# Mutating a nanobody against a hemerythrin domain protein

The target is a hemerythrin domain-containing protein from Chitinophagaceae, possibly a single domain of it, and the binder is a 112-residue nanobody. All structures and binding effects here are model predictions, and experiments might show something different.

Target sequence: MKRDEAIAPLSREHHSTLILAQLLKLHAPVYNGLPASVADKITYAREQFNSTIQHHFQQEENMLELTKGINTEMDTLAGEIKNEHRQLTALFNSLDTAADPEKTMDTLANMLQDHIRKEERVLFPLLQQHCTEDQLQQVHKLLH

Starting nanobody: EVQLVESGGGLVQAGGSLRLSCVASGITLSGNIMAWYRQPPGNERDWVATIMGEGTIYADSVKGRFTVSRDNAKNTLYLQMNSLEPEDTATYYCWDFQKDIWGQGTLVTVSS

Predicted complex (target, then binder):
């Protein structure tokens, strides 16, 4: 179904992040316009984290704080999302020093993909279903 | 020099199907990252689907209903749209990642 305009900016950012996830998978093919070597992939992933993904996580956590207390299911899911942000951030930060960088990149890729799918398939629909108009307006103001 | 030209839009009833084409000139689509976006009336442009290498990625709103593909011999990107809903009404654009260029768009109107 259609993504509510209040949260649509977060969904738009997921596209570039899913491209990154595909790039980092073990045995990923060479993609035109994306880095091919392990070293260049690490540089690219850190650039994407620093330029976009870190802020994206913060915006999502700000949104989750605005919508806290609607019901127990959503608050539990919000806790899971925040915890995954911490784990993903640690993985991004460890890429330079990983003993097995290809395995670390693959772990990050799968976790990132699963995280985004959880947001798109579970979190965002629940927010759209249960947020009041006032809450959605507050989220709109936060994200726009 | 580099152009993307969409076609195949039109008026279709809900539940119907439509196939969009995006013909590229001045670039080779093989191996490129290409995407479809759509802009509903009065709204911003939203991502629909991406093809990269042999893989495809879809926005959840269209997954299971839309299929992106390409024909490298014809240098053409396709979007097969099935089970169309009035919410799918939009101008559809193809986009090339490497050059960051857009086509002119093709209008799809889904009537109830």
């Amino acid at each position: 179904m259609k993504r509510d305009e209040a949260i649509a900016p977060l969904s738009r950012e997921h596209h570039s992040t899913l491209i990154l996830a595909q790039l980092l998978k073990l045995h990923a093919p060479v993609y035109n316009g994306l880095p091919a070597s392990v070293a260049d992939k690490i540089t690219y992933a850190r650039e994407q984290f620093n330029s976009t993904i870190q802020h994206h996580f913060q915006q999502e956590e700000n949104m989750l704080e605005l919508t806290k207390g609607i019901n127990t299911e959503m608050d539990t899911l919000a806790g899971e999302i925040k915890n995954e942000h911490r784990q993903l951030t640690a993985l991004f930060n460890s890429l330079d020093t990983a003993a097995d960088p290809e395995k670390t990149m693959d772990t990050l890729a799968n976790m990132l993909q699963d995280h985004i799918r959880k947001e798109e398939r579970v979190l965002f629909p629940l927010l759209q279903q249960h947020c009041t108009e006032d809450q959605l307006q507050q989220v709109h103001k936060l994200l726009h | 020099e580099v152009q993307l030209v969409e076609s195949g839009g039109g008026l279709v009833q809900a539940g119907g199907s439509l196939r969009l084409s995006c013909v590229a000139s001045g670039i080779t689509l093989s191996g490129n990252i290409m995407a479809w976006y759509r802009q509903p009336p009065g709204n911003e442009r939203d991502w629909v689907a991406t093809i990269m290498g042999e893989g495809t990625i879809y926005a959840d709103s269209v997954k299971g209903r839309f299929t992106v593909s390409r024909d490298n011999a014809k240098n053409t990107l396709y979007l097969q749209m099935n089970s169309l809903e009035p919410e799918d009404t939009a101008t559809y654009y193809c986009w090339d990642f490497q050059k960051d260029i857009w086509g002119q768009g093709t209008l799809v109107t889904v009537s109830s």

Numbering runs sequentially along each chain, not by an antibody scheme. The nanobody lies against a helical face of the target and a neighbouring loop. Its framework residues Y37 and W47, with T50 of CDR2, hydrogen-bond to target H15. In CDR2, M52 rests on target I19, Q22 and Y31, and I57 on target L18 and Q22. Binder D46 and E44 form salt bridges with target R12, as D60 does with target R121. CDR1 and CDR3 meet the loop at target N32 and L34.

Each mutant is built on the parent, the best design so far, and compared with it.

## 1. S30R and F97L

S30R in CDR1 together with F97L in CDR3 is predicted to be very damaging. In the parent, S30 only grazes target N32, while the F97 ring rests against target L34. The mutant has no reliable placement on the target, so neither the added charge nor the lost ring can be singled out.

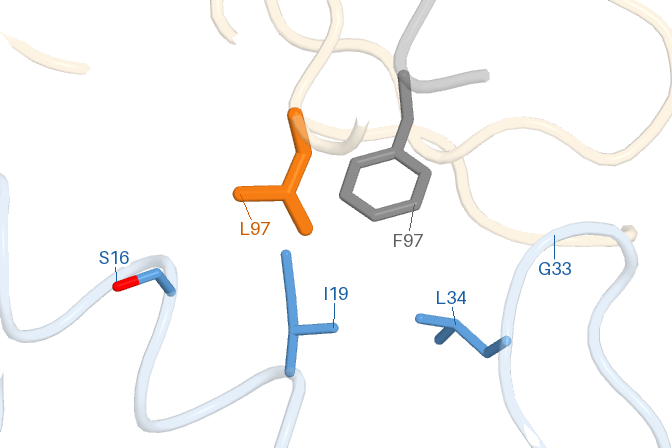
F97L beside target I19, G33 and L34, with the old side chain gray, the new one orange and target residues blue. The close-ups each come from a single predicted structure, whose polar contacts are dashed; some don't hold up in repeat predictions, and the text doesn't count them.

## 2. S30H and I57P

Pairing S30H with I57P in CDR2 is predicted to do serious harm. S30 has little contact to lose, but I57 covers target L18 and Q22. Proline may distort the CDR2 strand, although with no dependable binding mode the histidine remains a suspect too.

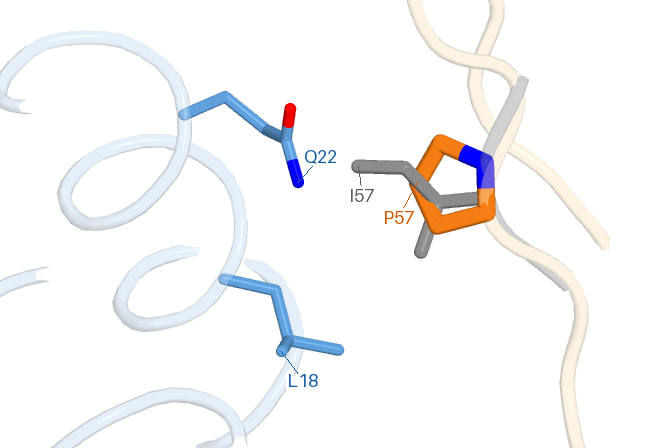
I57P near target L18 and Q22, with the mutant laid onto the parent's pose.

## 3. F97K

F97K alone is predicted to be advantageous, and this mutant becomes the parent. Where phenylalanine lay against target L34, lysine just brushes it. Elsewhere, binder K63 comes close to the like-charged target R117. Neither change explains the gain, but an aromatic ring at position 97 appears unnecessary.

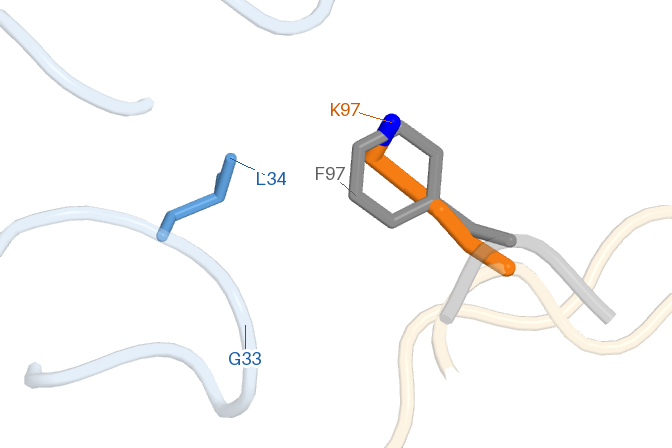
F97K with target G33 and L34.

## 4. I57F

I57F is predicted to be tolerated, with essentially no change, so the parent stays. The ring keeps isoleucine's contacts with target L18 and Q22 and also reaches target I19. This largely nonpolar patch seems to have room for a bigger side chain, though extra contact alone brings no evident benefit.

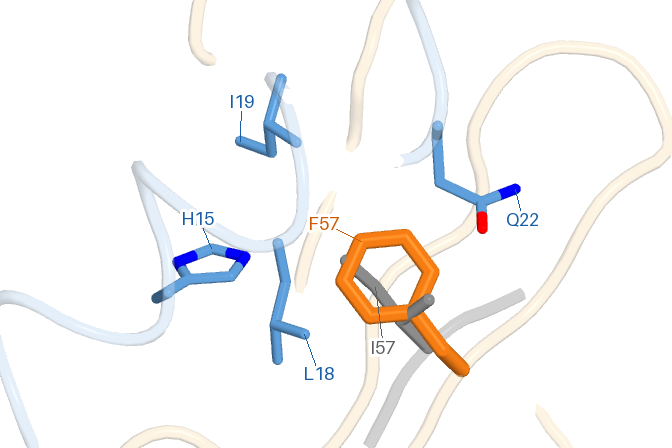
I57F with target H15, L18, I19 and Q22.

## 5. G31L and K97L

The combination of G31L in CDR1 and K97L is predicted to be highly harmful, and no convincing complex emerges. In the parent, the G31 backbone hydrogen-bonds to target N32, and K97 skims target L34. Leucine at 97 has now appeared in two poor mutants, but each carries a CDR1 mutation that could be responsible.

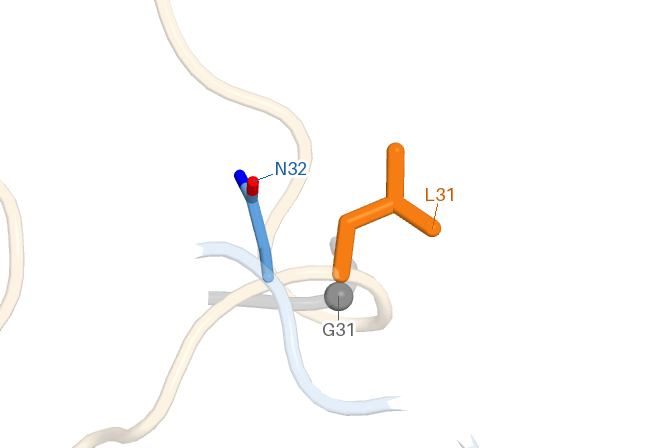
G31L beside target N32.

## 6. M34L

For M34L in CDR1, the predicted effect is severely damaging. Binder M34 has no consistent contact with the target, yet replacing it leaves the docking uncertain. This position usually points into a nanobody's core, so a branched leucine may disturb the support beneath CDR1.

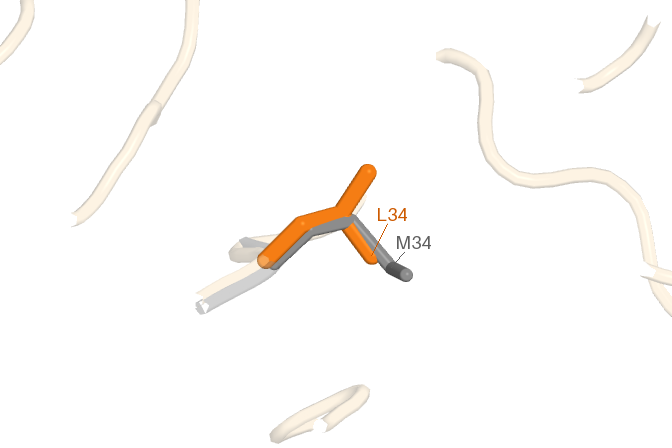
M34L, with no target residue near enough to be drawn.

## 7. N32K, A35T and Q98R

N32K and A35T in CDR1, with Q98R in CDR3, are predicted to be strongly harmful. In the parent, binder N32 hydrogen-bonds to target N32, Q98 leans on that same residue and bonds to its backbone, and A35 lightly touches target H15. The mutant finds no trustworthy pose. Long cations may suit the uncharged loop poorly, but the added bulk at 35 could equally be the cause.

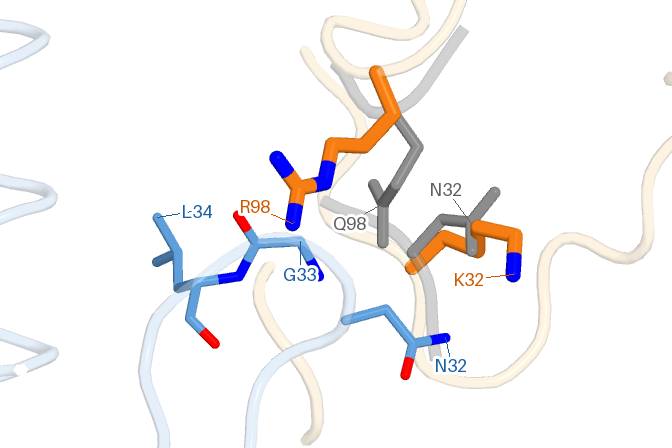
Q98R and N32K near target N32, G33 and L34, with the mutant laid onto the parent's pose.

## 8. A35V

Even by itself, A35V is predicted to be very damaging. Alanine sits at the edge of target H15, which binder Y37, W47 and T50 surround, and with valine the complex is no longer modelled with confidence. There is probably too little space for a branched side chain, which would also fit the result with threonine.

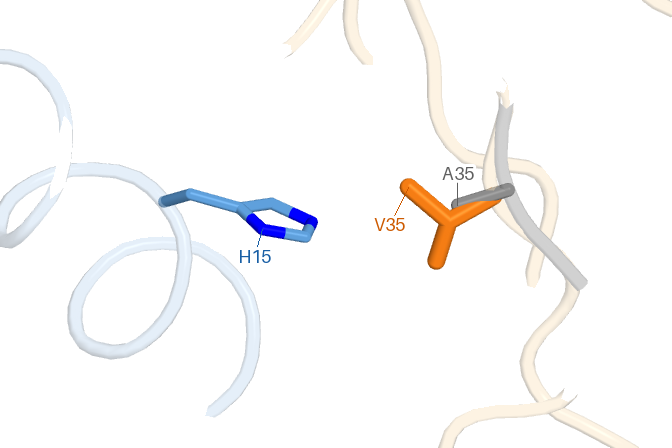
A35V next to target H15.

## 9. G31Y and T50L

G31Y with T50L is predicted to be harmful, though less drastically. The new tyrosine only skims target V30, Y31 and N32, and the backbone hydrogen bond to target N32 passes from binder position 31 to S30. Leucine at 50 lies against target H15 and I19 but cannot make threonine's hydrogen bond, and binder W47 loses its bond to H15 too. Trading polar bonds for nonpolar contact plausibly costs something here, although the two mutations are not separated.

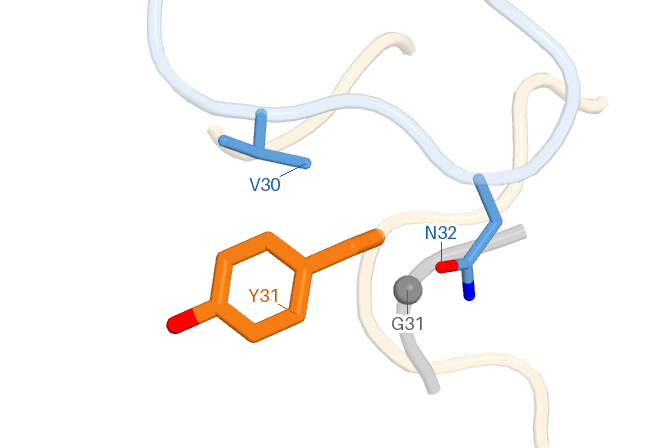
G31Y with target V30 and N32.

## 10. S30E, I33T and T50Q

A heavily damaging effect is predicted for S30E, I33T and T50Q together. They put a charge where S30 grazes target N32, make position 33 more polar where it meets target L34, and lengthen a hydrogen-bond partner of target H15. The resulting pose is too uncertain to show which matters.

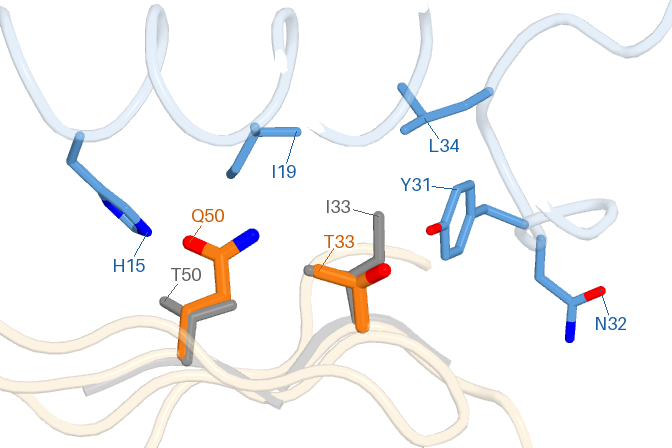
I33T and T50Q near target H15, I19, Y31, N32 and L34, with the mutant laid onto the parent's pose.

## 11. G31K

The single mutation G31K is predicted to be very harmful. The parent's backbone bond from G31 to target N32 gives way to an ill-defined complex. Leucine and tyrosine at this position also appear in poorer mutants, suggesting that CDR1 needs glycine's small size or backbone freedom to approach the target loop.

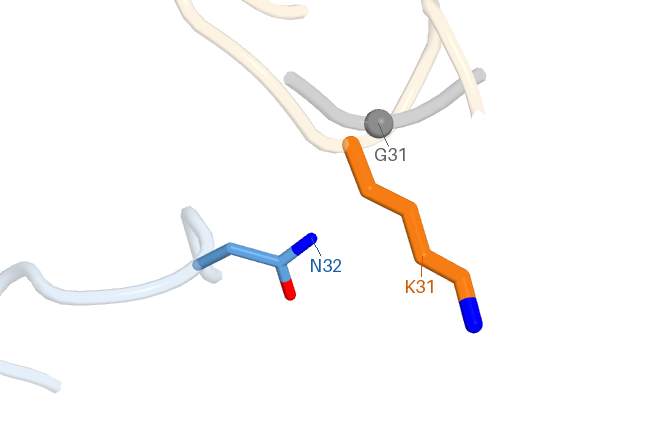
G31K beside target N32.

## 12. G55S, I57F and Q98L

G55S and I57F in CDR2, combined with Q98L, are predicted to be highly advantageous, and all three pass into the new parent. G55 had no lasting target contact, whereas serine hydrogen-bonds to target Q22. F57 now covers target L18 and I19, instead of isoleucine's L18 and Q22. L98 gives up glutamine's contacts with target N32 and only brushes target G33, while binder K63 settles against target R121.

I57F alone made little difference, so the gain presumably involves the other mutations or the combination. Giving target Q22 a polar partner is an appealing explanation, but no mutant isolates it.

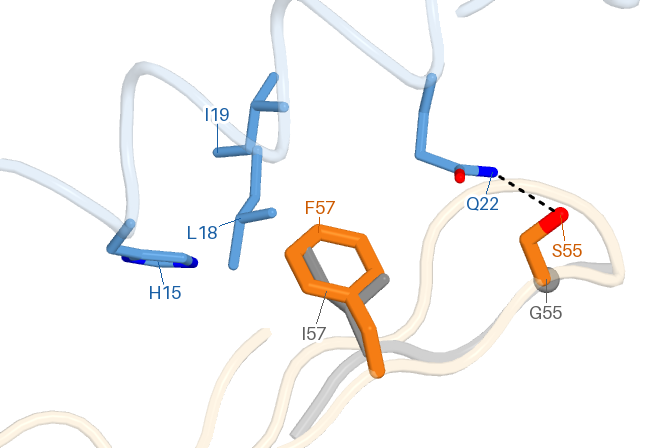
I57F and G55S with target H15, L18, I19 and Q22.

## 13. A35Y, T50S and L98Q

Combining A35Y, T50S and L98Q is predicted to be severely harmful, leaving no credible pose. A35 and T50 both adjoin target H15 in the parent, and L98 grazes target G33. Since even valine is poorly accepted at 35, tyrosine is the likeliest culprit, though the other two may contribute.

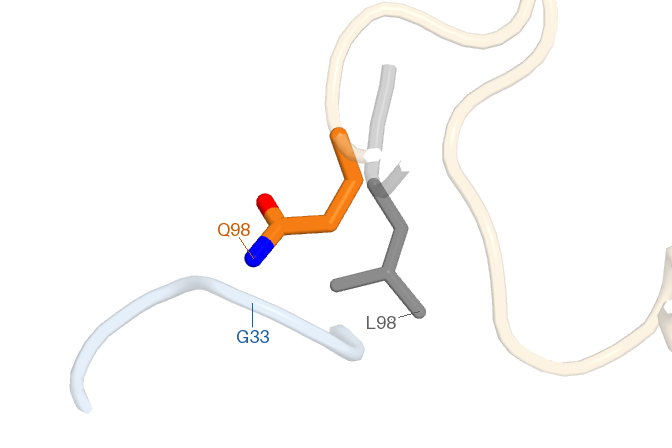
L98Q near target G33, with the mutant laid onto the parent's pose.

## 14. N32G, T50D and K97R

The mutant carrying N32G, T50D and K97R is predicted to suffer major damage and cannot be placed reliably. Glycine removes the side chain that bonds to target N32, and aspartate brings a charge to the cluster around target H15. Arginine replaces a lysine that, in this parent, lies against target I19. Any of these could be costly.

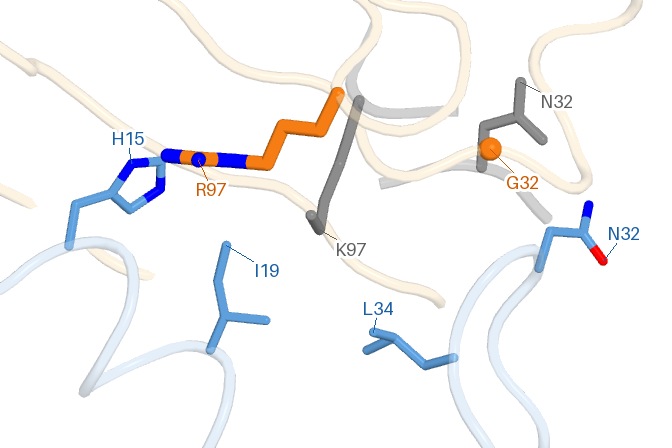
K97R and N32G near target H15, I19, N32 and L34, with the mutant laid onto the parent's pose.

## 15. G53E and L98H

G53E in CDR2 plus L98H is predicted to be very damaging, and the nanobody adopts a different pose. G53 lightly touched target Y31, whereas glutamate grazes target N32. Histidine at 98 loses leucine's slight contact with target G33 and finds no stable replacement. Glutamate may not fit where glycine sat, but the cause is unresolved.

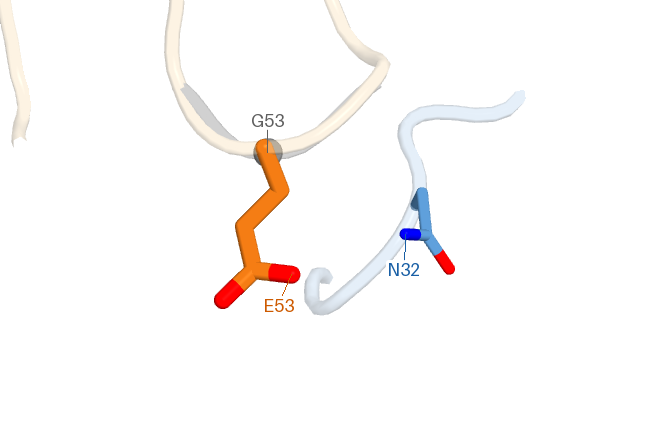
G53E near target N32, with the parent laid onto the new pose.

## 16. F57Y and K97R

Together, F57Y and K97R are predicted to be greatly harmful. The parent's F57 covers target L18 and I19, and K97 also meets I19. The mutant's binding mode is uncertain, and either a hydroxyl or a broader charged group might upset this nonpolar patch. K97R recurs from mutant 14, but is never tested alone.

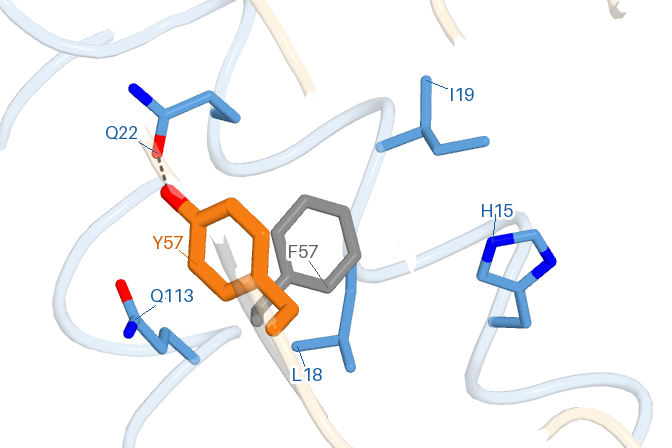
F57Y with target H15, L18, I19, Q22 and Q113.

## 17. I33V and L98V

I33V with L98V is predicted to be helpful, and both are kept. V33 retains isoleucine's contact with target I19 but releases target L34. V98 rests against target N32, where leucine only brushed G33. Binder S30 gains a backbone hydrogen bond to target N32 as G31 loses one, and K63 no longer leans on target R121. The smaller side chains may let the target loop settle more snugly, though neither can take sole credit.

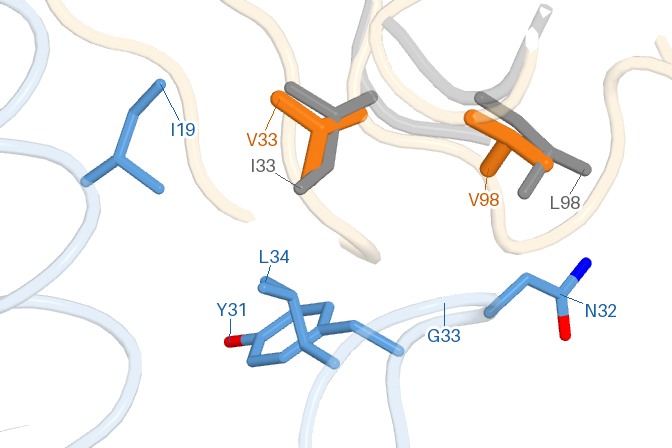
I33V and L98V with target I19, Y31, N32, G33 and L34.

## The final design

Mutant 17 is the best design overall. It differs from the start by I33V, G55S, I57F, F97K and Q98V, and is predicted to be far better, with a confidently modelled interface.

Final sequence: EVQLVESGGGLVQAGGSLRLSCVASGITLSGNVMAWYRQPPGNERDWVATIMGESTFYADSVKGRFTVSRDNAKNTLYLQMNSLEPEDTATYYCWDKVKDIWGQGTLVTVSS

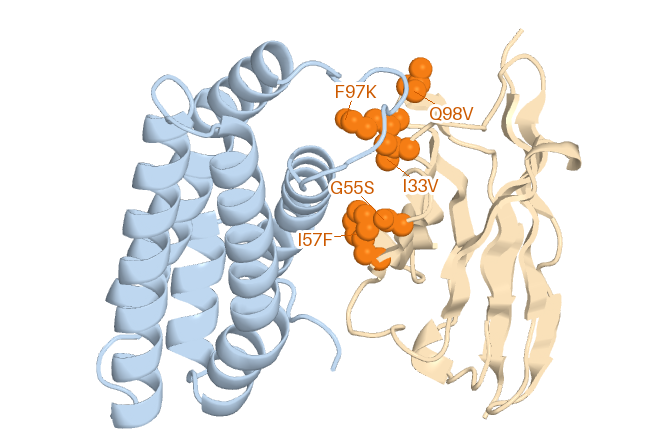
The final complex, with the target pale blue, the binder pale orange and side chains that differ from the start as orange spheres.

## What this target wants

The predictions favor keeping binder Y37, W47 and T50 as hydrogen-bond partners for target H15, with a small alanine beside them at 35. Target L18 and I19 take nonpolar contact from V33, W47, M52 and F57, and the lysine at 97 lies along target I19 and L34, presumably using its hydrocarbon stem. Target Q22 pairs with a small polar serine at 55. Acidic D46 and D60 form salt bridges with target R12 and R121, although they were never varied.

At the loop, the favored arrangement surrounds target N32 with hydrogen bonds from the S30 backbone, from binder N32 and from G31, which retains a backbone-to-backbone link. A compact valine at 98 sits alongside.

The clearest things to avoid, each predicted to be very damaging alone, are lysine at 31, leucine at 34 and valine at 35. Replacing S30, N32, T50 or G53, placing proline or tyrosine at 57, and placing leucine or arginine at 97 also accompany poorer predictions, but only in combinations, so those warnings are less certain.